Interviewer: The target is a Frankia RelE family toxin from a type II toxin-antitoxin system: MKYTFRWRERAVRQLRAIPQPTALALLRALSLLGDDPRRPGSQVKKLAGHEDRYRLRVGDHRLLYEMDDGVLVVLAVGVGHRREVYCGM

The starting minibinder is: DILFIILIKFAKFLLSILNNNDDEDFDDPDIDKALQIAILAFNAYDNGNERKLRKYIRILKRLLRRIARQIKDPDDEDVNIFKELIKQFQ

Where do they meet?

Designer: The binder's first two helices cover a hydrophobic patch around target L15, L24 and L27, with helix 2 also reaching the strand from T4 to W7. These structures and all binding changes are computed rather than measured, reflecting how a prediction model judges each variant's interface.

Interviewer: The first step is K52A in the binder. What happens?

Designer: Predicted affinity is essentially unchanged. Neither lysine nor alanine makes steady target contact from this spot in helix 3. Binder I8 loses target L24 and binder D46 its hydrogen bond to target S31, at no evident cost. The starting design remains the baseline.

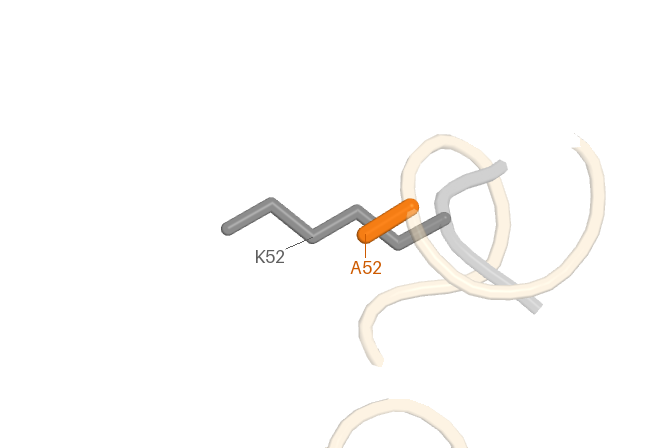
K52A is shown with no target residue near enough to draw; close-ups use gray for the old side chain, orange for the new and blue for the target. Only one of the repeated predictions is pictured each time, with dashes for its possible hydrogen bonds; the text follows the consensus of the predictions, so the two can differ.

Interviewer: What about E77R and K83R together?

Designer: Predicted binding is stronger, and the pair enters the baseline. Both positions lie in helix 4, without steady target contact before or after. Binder D23 now rests against target R16, but the contacts don't really explain the gain, and neither replacement can be credited alone.

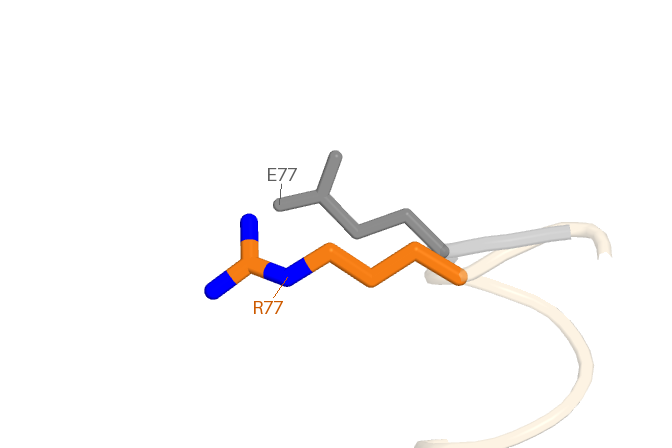
E77R is shown, with no target residue close enough to draw.

Interviewer: Next come L35Y and F42I, both in helix 2.

Designer: The modelled interface deteriorates sharply, leaving no reliable pose. In the baseline, binder L35 nestles against target W7, L15 and L27, while F42 covers target L24 and R28. Tyrosine may crowd the first site, or isoleucine underfill the second; this step can't separate them. Both are dropped.

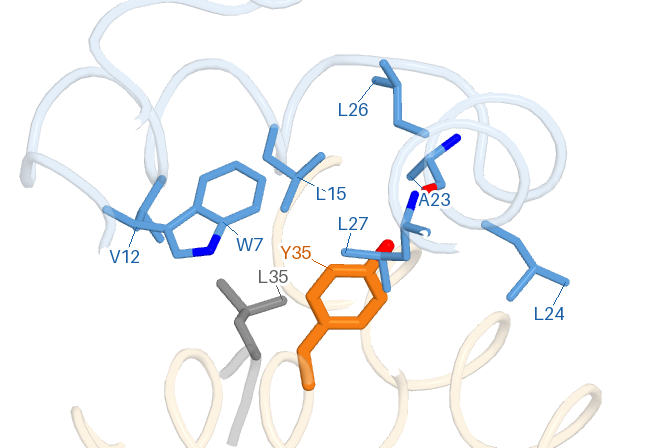
L35Y is laid onto the earlier pose among target W7, V12, L15, A23, L24, L26 and L27.

Interviewer: Binder D28 sits near target E9, a like charge. How does D28A fare?

Designer: Predicted affinity falls steeply, and the model cannot place the binder with confidence. Removing a repulsion ought to help, so the contacts don't explain this. Perhaps aspartate stabilizes the start of helix 2, as it often does in helices. D28 stays.

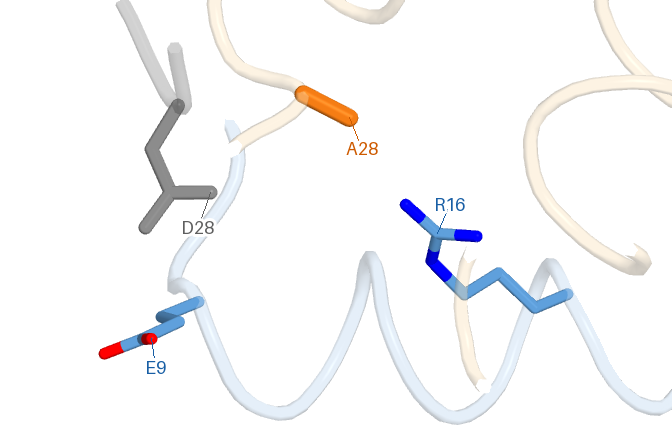
D28A is overlaid on the earlier pose beside target E9 and R16.

Interviewer: And D23W, in the loop after helix 1?

Designer: Predicted binding holds about level. Aspartate lies against target R16, whereas tryptophan only grazes it. The large ring apparently finds little to grip, and the baseline stands.

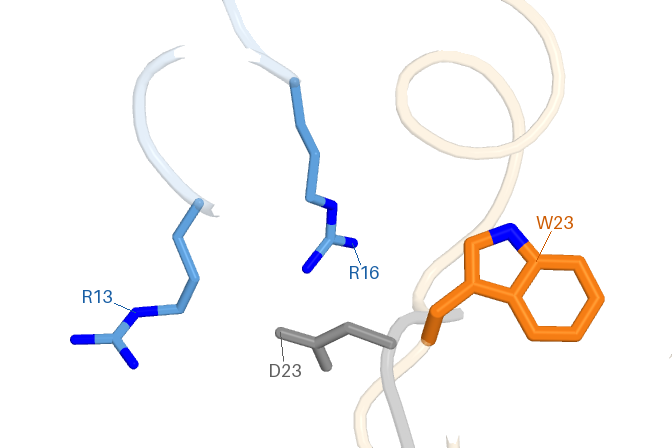
D23W appears with target R13 and R16.

Interviewer: What does L35I do?

Designer: It is expected to hurt. Leucine reaches target W7, L15 and L27, but isoleucine keeps only W7. New contacts elsewhere, including binder F26 on target V12, don't compensate. Isoleucine branches closer to the backbone, suggesting that shape matters here as well as hydrophobicity. Leucine is retained.

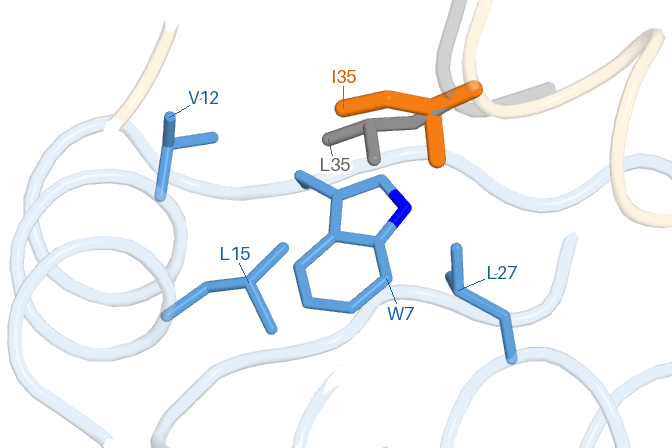
L35I is shown among target W7, V12, L15 and L27.

Interviewer: One position along, what about Q36T?

Designer: The modelled interface improves, so T36 joins the baseline. Glutamine leans on target T4; threonine instead sits against target F5 and hydrogen-bonds to its backbone. Binder D32 and I39 also gain contact with target W7, though D46 loses its hydrogen bond to target S31. The shorter side chain plausibly lets helix 2 settle against the strand.

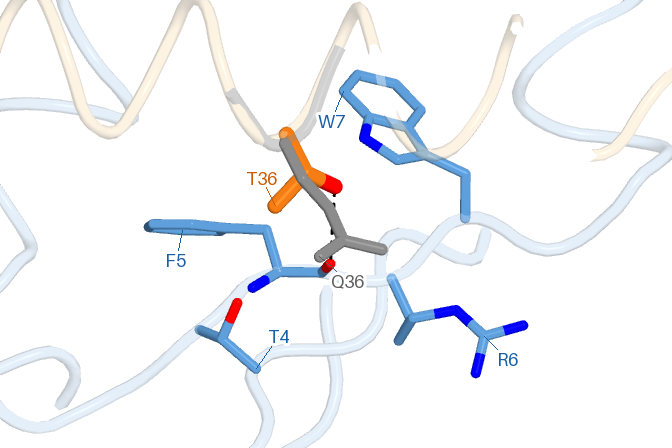
Q36T is drawn alongside target T4, F5, R6 and W7.

Interviewer: Over in the binder's helix 1, the next replacement is L15K.

Designer: That is expected to be a much weaker binder, and it is discarded. Leucine touches target Q20, A23, L24 and L27. Lysine hydrogen-bonds to the backbone of target R16 and I18, but abandons L24 and L27, and binder N19 loses its bond to target R16. The new polar contacts seem a poor trade for the hydrophobic fit.

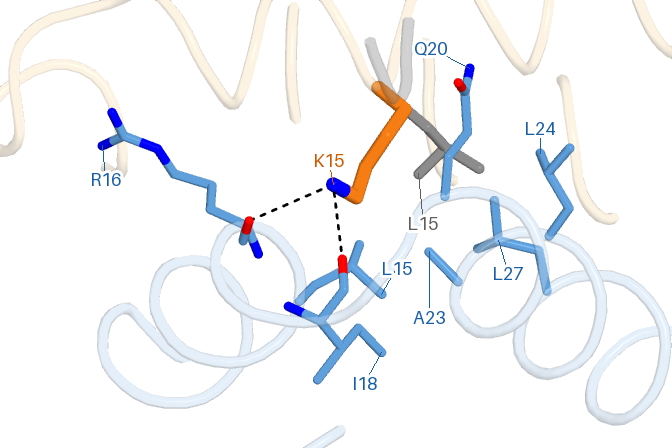
L15K is shown with target L15, R16, I18, Q20, A23, L24 and L27.

Interviewer: How about F42Q?

Designer: Predicted binding is far weaker, with no dependable pose. The phenylalanine ring lies across target L24 and R28, offering a broad nonpolar face that glutamine presumably cannot supply. The baseline keeps F42.

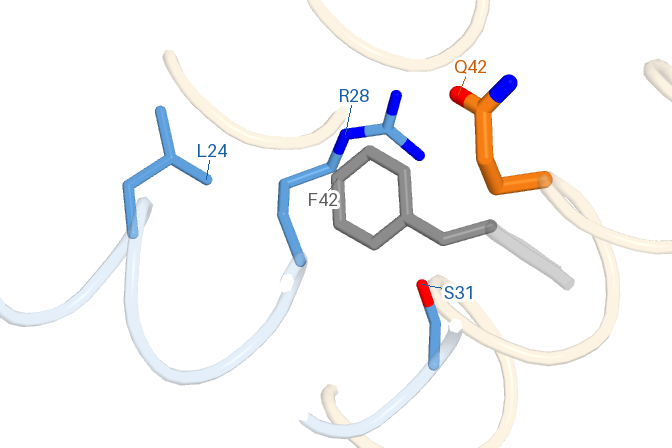
F42Q is superimposed on the earlier pose near target L24, R28 and S31.

Interviewer: Back in the loop, what comes of F26M?

Designer: There is little change in predicted affinity. Phenylalanine only brushes target R16, while methionine rests on it and adds a backbone hydrogen bond. Binder N19 gains a bond to target I18, but binder D32 loses its packing with target W7. These shifts may offset each other, and the replacement isn't kept.

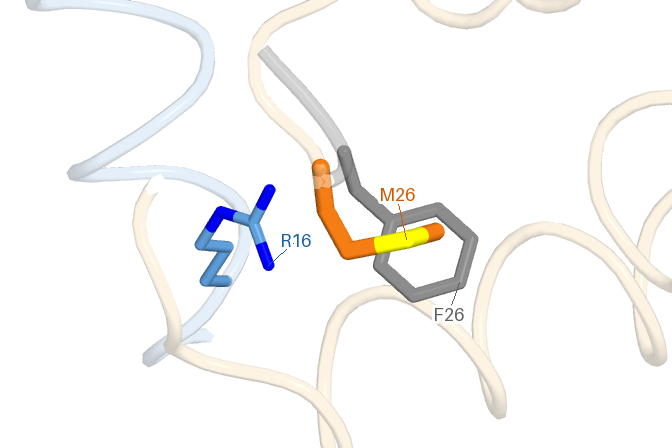
F26M is pictured beside target R16.

Interviewer: And D22P, in the same loop?

Designer: Predicted affinity rises, making this the new baseline. Both aspartate and proline hardly reach target R16. Nearby, however, binder E24 gains a backbone hydrogen bond to R16, and N19 bonds to the backbone of target I18, while binder K12 loses its bond to target Q20. Proline restricts the backbone, so it may hold the loop in a useful shape.

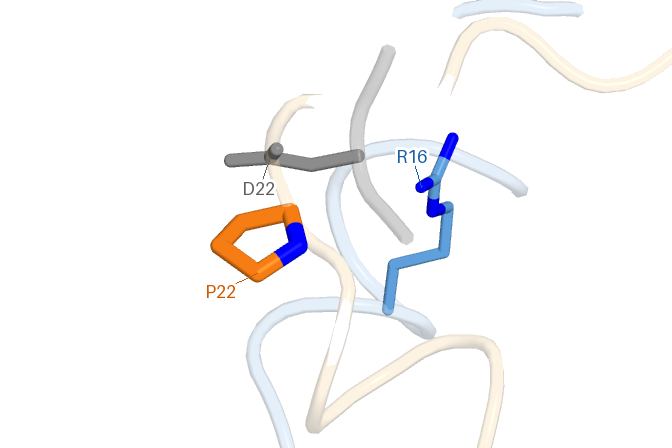
D22P is shown near target R16.

Interviewer: The next step combines A11Q and L15N in the binder.

Designer: The pair is expected to hurt badly, and no trustworthy pose emerges. A11 has only marginal contact with target L24, whereas binder L15 fills the patch from target Q20 to L27. Putting polar asparagine there is a likely cause, though glutamine may contribute. Neither is carried forward.

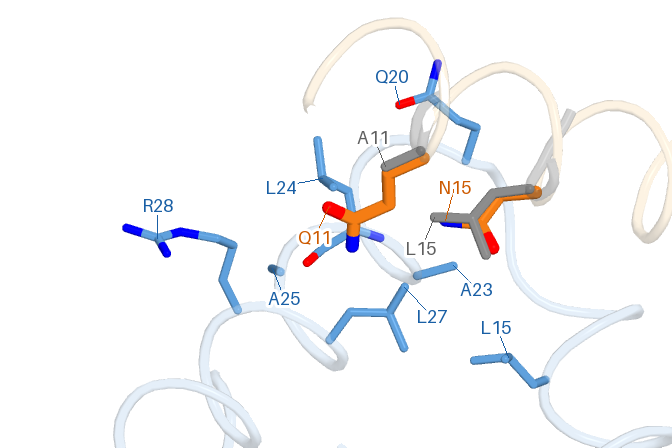
L15N and A11Q are laid onto the earlier pose with target L15, Q20, A23, L24, A25, L27 and R28.

Interviewer: What about D32E with N43V?

Designer: The modelled interface is about as good as before. Glutamate preserves aspartate's salt bridge to target R6 and hydrogen bond to the W7 backbone. Valine gives up asparagine's bonds to the backbone of target M1 and S31, but nestles against both residues. Packing may substitute for those bonds; the baseline is unchanged.

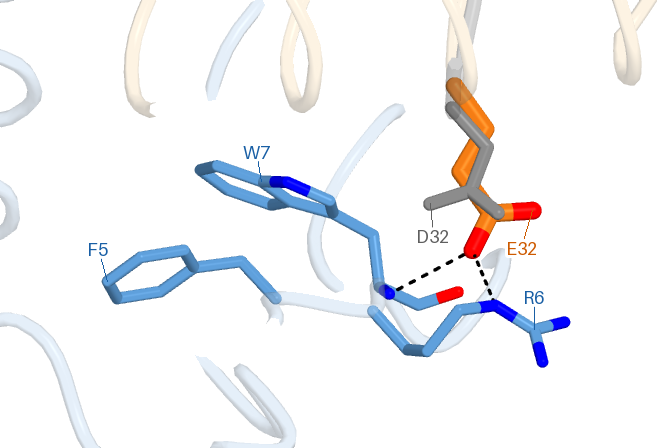
D32E is drawn with target F5, R6 and W7.

Interviewer: How does L15K behave now that the baseline has P22?

Designer: Again, predicted affinity drops sharply. Lysine bonds to the backbone of target L15, R16 and I18, yet loses leucine's contacts with L24 and L27. Binder N19 and E24 also lose their hydrogen bonds around target R16, so lysine may be displacing them. Leucine stays.

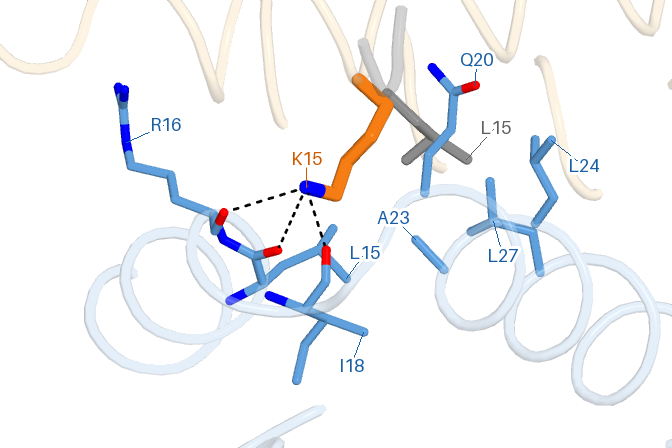
L15K appears among target L15, R16, I18, Q20, A23, L24 and L27.

Interviewer: And K12S, a turn earlier in helix 1?

Designer: Predicted binding is much the same. Lysine lies along target Q20 and L24, whereas serine just hydrogen-bonds to Q20. A long side chain seems dispensable here, but the baseline keeps K12.

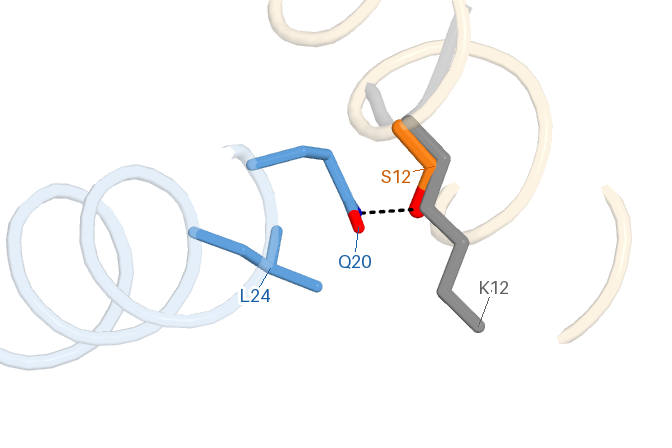
K12S is shown beside target Q20 and L24.

Interviewer: What happens with L15I in the binder?

Designer: It is expected to be a weaker binder and is set aside. Isoleucine touches the same target Q20, A23, L24 and L27, and binder K12 and S16 even gain hydrogen bonds to Q20, so the contacts don't explain the loss. Its branching may fit less snugly or suit the helix less well.

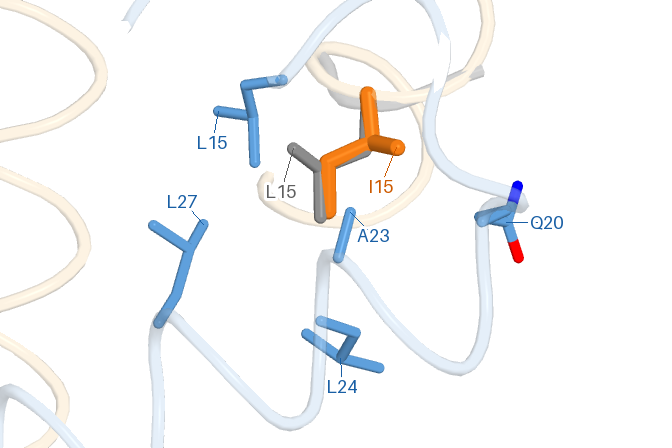
L15I is pictured with target L15, Q20, A23, L24 and L27.

Interviewer: Which design comes out best overall?

Designer: The one carrying D22P, Q36T, E77R and K83R, with a confidently modelled interface and far stronger predicted binding than the start: DILFIILIKFAKFLLSILNNNPDEDFDDPDIDKALTIAILAFNAYDNGNERKLRKYIRILKRLLRRIARQIKDPDDRDVNIFRELIKQFQ

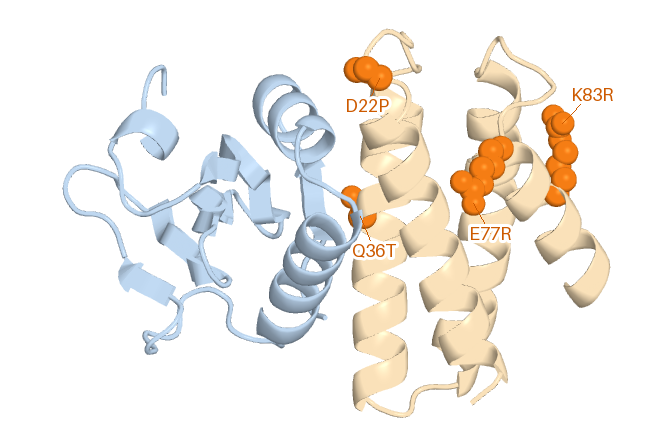
The final complex has the target in pale blue, the binder in pale orange and the side chains that differ from the start as orange spheres.

Interviewer: So what does this target want from a binder?

Designer: The predictions favor a closely fitted hydrophobic center: leucines at binder 15 and 35 and phenylalanine at 42, covering target W7, L15, L24 and L27, with binder I39 alongside. Around it, they favor threonine at 36 against target F5, and proline at 22 in the loop that hydrogen-bonds to target R16. An acidic residue at 32 pairs with target R6, and binder D46 with target R28. Binder positions 12, 23, 26 and 43 appear more forgiving, and the arginines at 77 and 83 are favored as a pair for unclear reasons. The changes to avoid are polar side chains at 15 or 42, isoleucine for either central leucine, and alanine in place of D28, despite that aspartate's like-charged neighbor.